A cysteine, the only one in the target sequence, lies among the helices of the site considered here. The target is a DUF3874 domain-containing protein from Phocaeicola vulgatus, and the binder is a nanobody of 120 residues.

Target sequence: MRNDAFLRRPIEESLFYSCFSLPRDGEKFQRWTIGQIYEVMKKASPETMRDVKMRTFGKHLALMGVKKLHTRYGDQYLLNRL

Starting nanobody: QVQLQESGGGLVQPGGSLRLSCAASGLTSRVIIMSWYRQAPGKERELVATTFVRVNITQYADSVKGRFTISRDNAKNTVSLQMNSLKPEDTAVYYCNLVSLSGSSFESYWGQGTQVTVSS

Numbering runs sequentially along each chain, without an antibody scheme. All structures and effects on binding described here come from a predictive model, and none was measured at the bench. Each mutant is compared with the parent sequence, meaning the best design so far. At the outset, the model cannot place the nanobody on the target with confidence.

What does I32P do in the binder's CDR1? It is predicted to be deleterious. Proline restricts the backbone and removes an amide hydrogen, but neither parent nor mutant docks convincingly, so no contact explains the result.

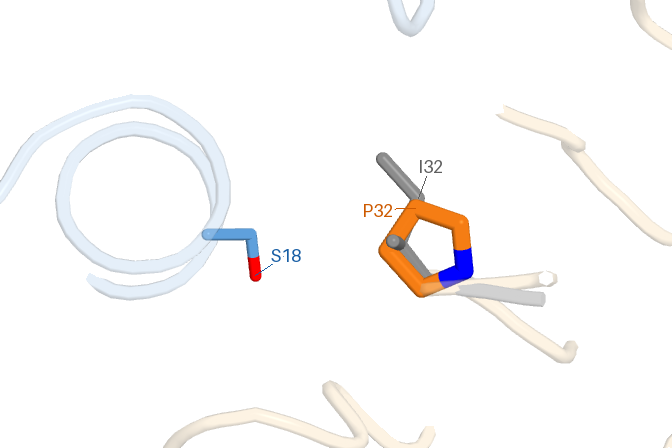
I32P near target S18; close-ups show old side chains in gray, new ones in orange and target residues in blue. Each close-up shows one of several predicted models, with close polar atoms joined by dashes; a bond that most other predictions lack is treated as absent in the text.

How does I33Q/I57T fare? The calculation disfavors it. Two isoleucines, in CDR1 and CDR2, become polar, and the binding mode stays uncertain. This mutant cannot separate their effects.

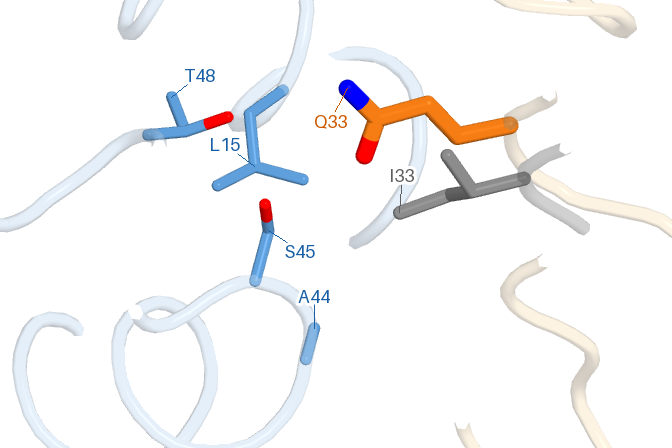
I33Q with target L15, A44, S45 and T48.

What about I33N/Q59Y? Predicted affinity falls. CDR1 receives a small amide and CDR2 an aromatic ring, again without a reliable placement. Both mutants that make position 33 polar lose ground, hinting that its hydrophobic side chain is useful, though neither isolates it.

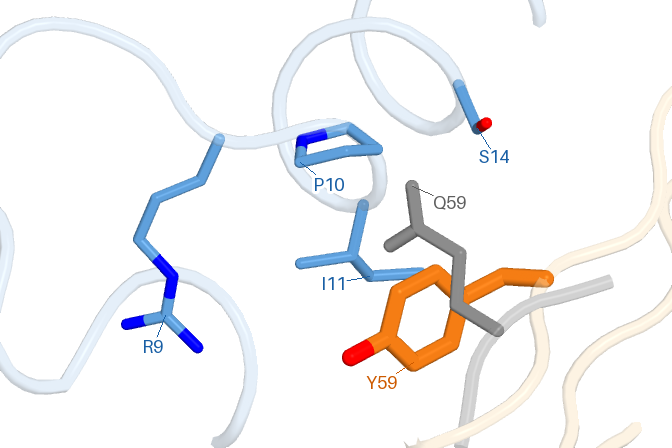
Q59Y with target R9, P10, I11 and S14.

What follows from T50V/F52Q/R54K, all in CDR2? The predicted effect is negative. The loop gives up a hydroxyl and an aromatic ring while keeping its positive charge. With no dependable complex, the cause remains open.

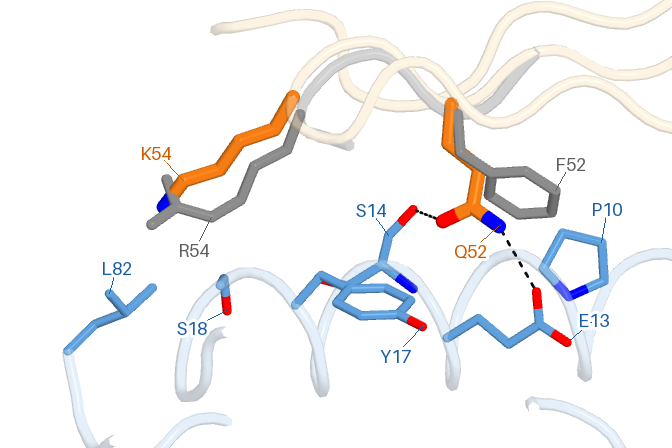
F52Q and R54K with target P10, E13, S14, Y17, S18 and L82, the old binder laid onto the new pose.

And if two of those positions become aliphatic, in F52L/R54I? This brings a predicted loss. The ring and the charge both go, and there are still no trustworthy contacts to interpret.

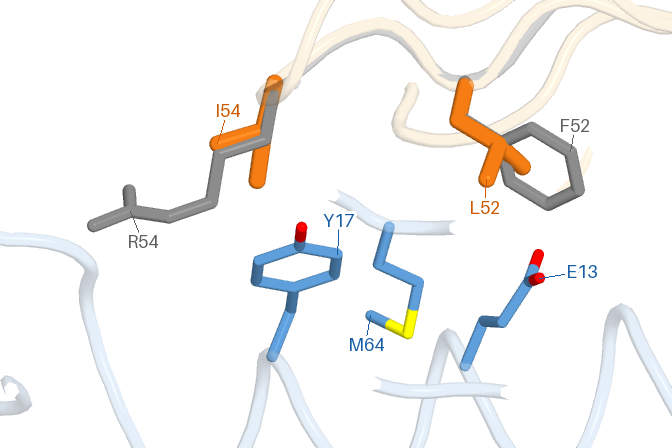
F52L and R54I with target E13, Y17 and M64, the old binder laid onto the new pose.

What does I57T do alone? It is predicted to be beneficial, and the mutant becomes the parent sequence. The nanobody now has a credible placement, with T57 hydrogen bonding to target S14. Threonine keeps isoleucine's branched shape but adds a hydroxyl, which plausibly suits this polar spot. The earlier loss with I33Q/I57T therefore points toward I33Q.

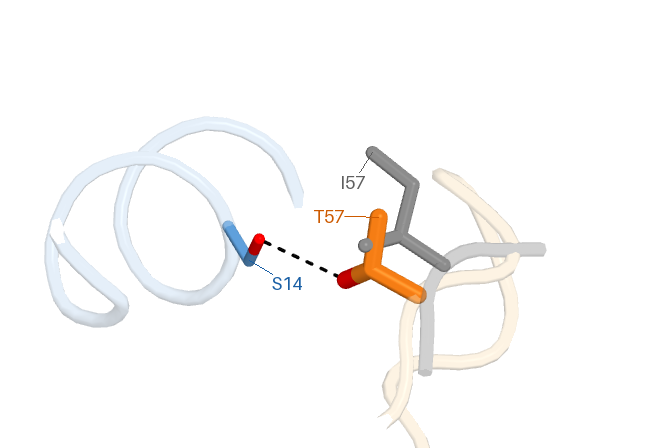
I57T beside target S14.

How does F52V/G103V compare with this parent? Predicted affinity falls sharply, and the placement becomes unreliable. Binder F52 had rested against target I11, S14 and L15, while G103 in CDR3 grazed target L82. Valine may be too small to cover the first patch, or too restrictive in place of a flexible glycine.

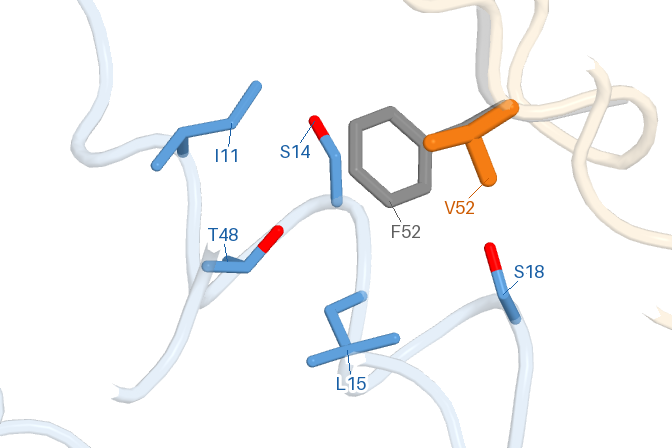
F52V with target I11, S14, L15, S18 and T48, the mutant laid onto the earlier pose.

What is the effect of I32L/R54E? It is disfavored by the calculation, which no longer settles on a complex. In the parent, binder I32 only brushes target S18, whereas R54 hydrogen bonds to the backbone of target Y17 and lies against L82. Glutamate cannot donate that bond, a likely cost, although I32L may contribute.

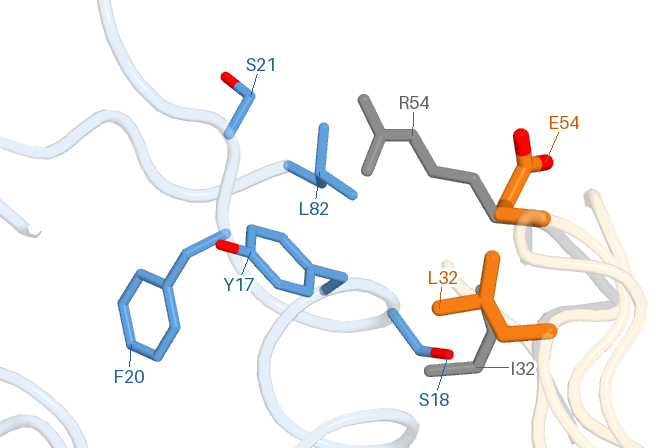
R54E and I32L with target Y17, S18, F20, S21 and L82.

What happens with R54Y by itself? The predicted effect is negative, with no well-defined docking. Here the loss belongs to position 54 alone. Tyrosine offers bulk and a hydroxyl, but probably cannot reproduce the way arginine's long, flexible chain reaches the Y17 backbone while leaning on L82.

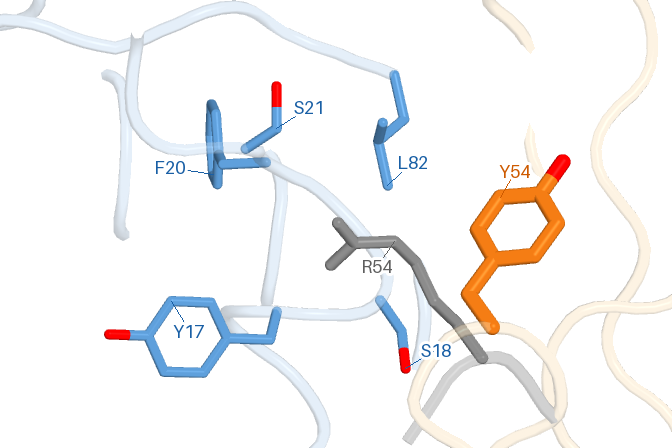
R54Y with target Y17, S18, F20, S21 and L82.

Does Q59V change anything? It is predicted to be neutral, and the parent stays. Valine sits against target I11 as glutamine did, suggesting that this contact needs no amide. Binder K65 also ceases to lie near the like-charged target R8, without an evident net benefit.

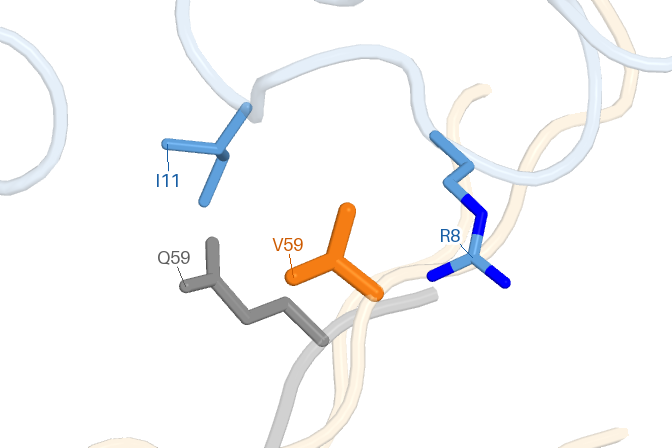
Q59V with target R8 and I11.

What comes of R54K/V99P/F106L? The predicted loss is large, and the model loses confidence in the complex. Besides replacing R54, this mutant alters CDR3, where V99 lightly touched target A44 and F106 covered target C19, V40, K43 and A44. Lysine's shorter reach, proline's rigidity and leucine's smaller surface could each be responsible.

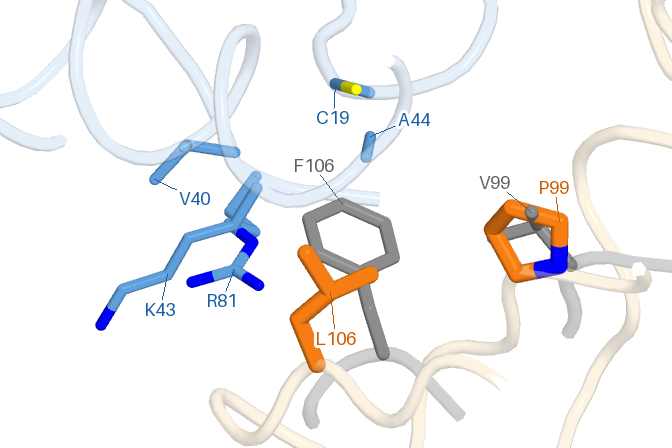
F106L and V99P with target C19, V40, K43, A44 and R81.

How does T28I/S105D fare? Predicted affinity rises, and both substitutions are carried forward. Binder S105 had only skimmed target R81, but D105 forms a salt bridge with target K43. Position 28 in CDR1 makes no lasting contact before or after. The charge pair is thus the likelier explanation, although neither substitution is tested alone.

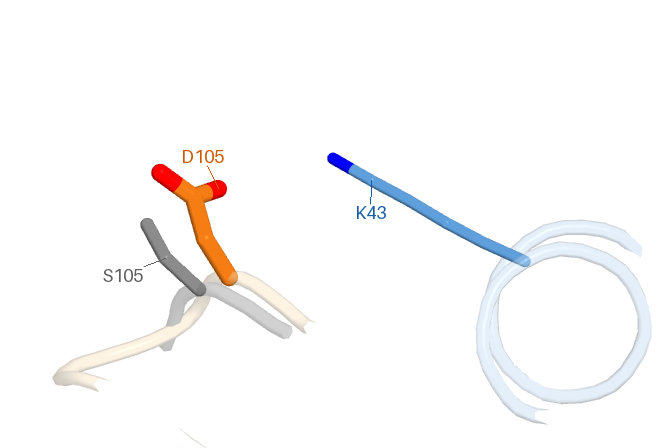
S105D beside target K43.

What does L101I/F106G do to CDR3? It is predicted to be strongly deleterious, leaving no reliable placement. In the parent, binder L101 grazes target R81 and L82, and F106 contacts C19, V40, K43, A44 and now R81. Glycine removes that whole side chain and loosens the loop, presumably a greater disturbance than exchanging leucine for its isomer.

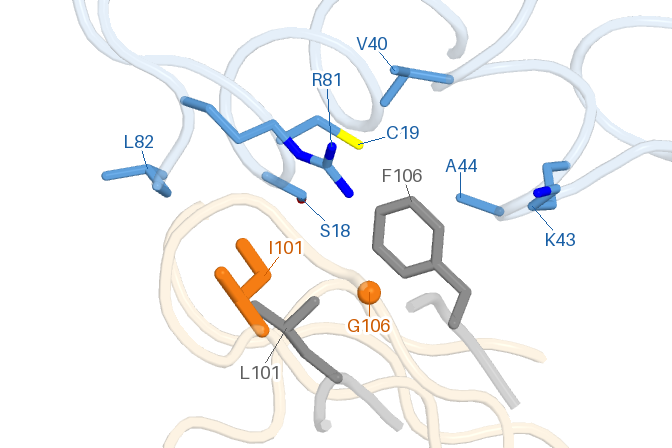
F106G and L101I with target S18, C19, V40, K43, A44, R81 and L82.

What is the consequence of V99W? Predicted affinity drops steeply, and the docking becomes uncertain. Binder V99 fits against target A44 in this parent. Since tryptophan is the only change, a reasonable inference is that its large ring system cannot be accommodated so close to the helix.

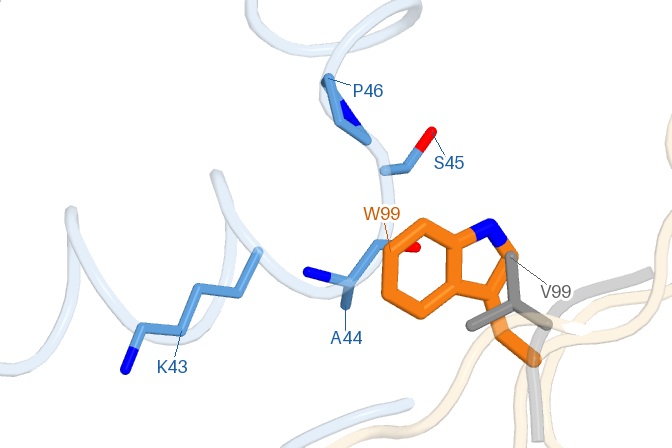
V99W with target K43, A44, S45 and P46.

And F52M/S104A/F106W? The calculation strongly disfavors it and finds no convincing complex. Both interface phenylalanines are replaced, one by a flexible chain and one by a larger ring, which may spoil their fit. Binder S104 bonded to target R81 through its backbone, something alanine could in principle preserve, but the three effects cannot be separated.

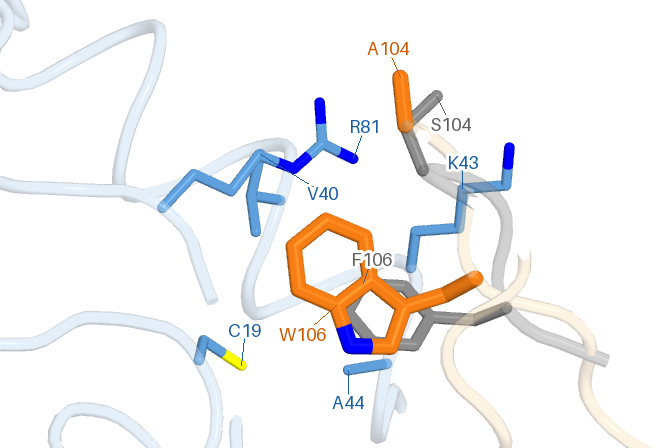
F106W and S104A with target C19, V40, K43, A44 and R81.

What does S104N do on its own? The predicted effect is essentially nil, so the parent is retained. Asparagine keeps the backbone hydrogen bond to target R81, as expected for an interaction that does not directly use the binder's side chain.

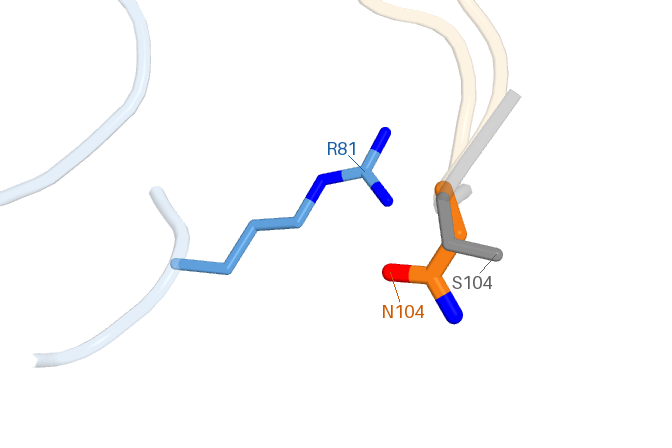
S104N beside target R81.

How does S100A/L101I/S104N compare? It gives a large predicted gain and becomes the parent sequence. Binder I101 packs against target L82, where leucine had only grazed R81 and L82, and binder I32 now rests on target S18. N104 keeps its backbone bond, while position 100 has no persistent contact as serine or alanine. CDR3 may be seating better, but no single substitution can take the credit: S104N was neutral alone, and the other two are never isolated. The result also supports F106G as the main liability in L101I/F106G.

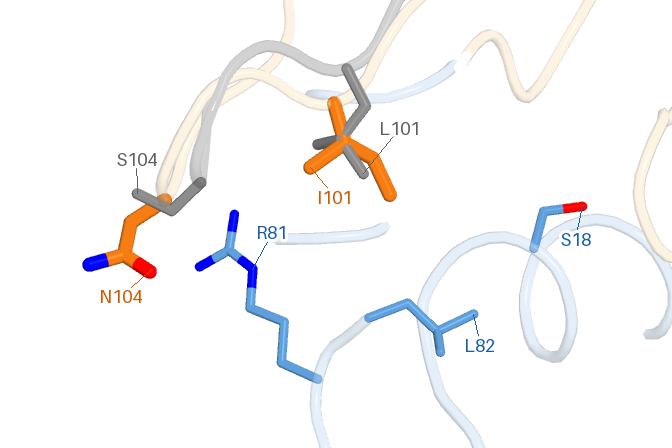
L101I and S104N with target S18, R81 and L82.

This mutant is the best design overall, carrying T28I/I57T/S100A/L101I/S104N/S105D. The calculation favors it over the start by a wide margin, although its modelled interface is only moderately confident.

Final nanobody: QVQLQESGGGLVQPGGSLRLSCAASGLISRVIIMSWYRQAPGKERELVATTFVRVNTTQYADSVKGRFTISRDNAKNTVSLQMNSLKPEDTAVYYCNLVAISGNDFESYWGQGTQVTVSS

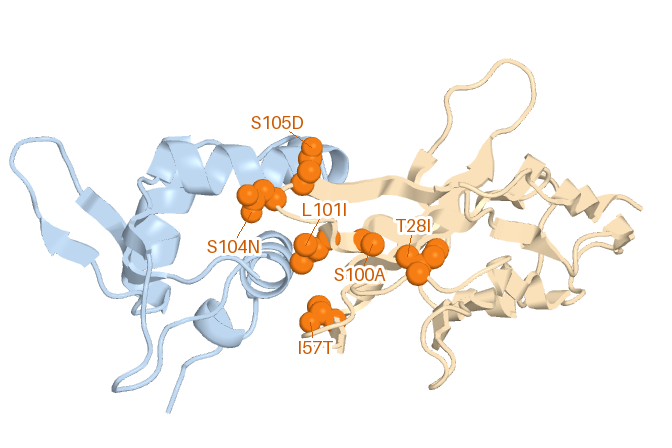
The final complex, with the target in pale blue, the binder in pale orange and side chains that differ from the start as orange spheres.

What, then, does this target want from a binder? The predictions favor hydrophobic cover on two helical patches, with binder F52 against target I11, S14 and L15, and binder F106 against target C19, V40, K43 and A44. Around these, they favor a small hydroxyl at binder position 57 for S14, arginine at 54 for the Y17 backbone and L82, an acid at 105 for K43, and a branched hydrophobic residue at 101 for L82.

Binder I32 on S18, V55 on S14, framework L47 on E47 and a hydrogen bond from R30 to the L82 backbone complete the modelled interface, along with two more tolerant positions. Position 59 accepts glutamine or valine against I11, and position 104 accepts serine or asparagine while its backbone bonds to R81.

The calculations argue against tryptophan at 99, tyrosine at 54, proline at 32 and probably polar residues at 33. Every mutant that replaces F52, R54 or F106 is disfavored, so the predictions favor keeping all three, with the caution that the phenylalanines were only ever changed alongside other residues.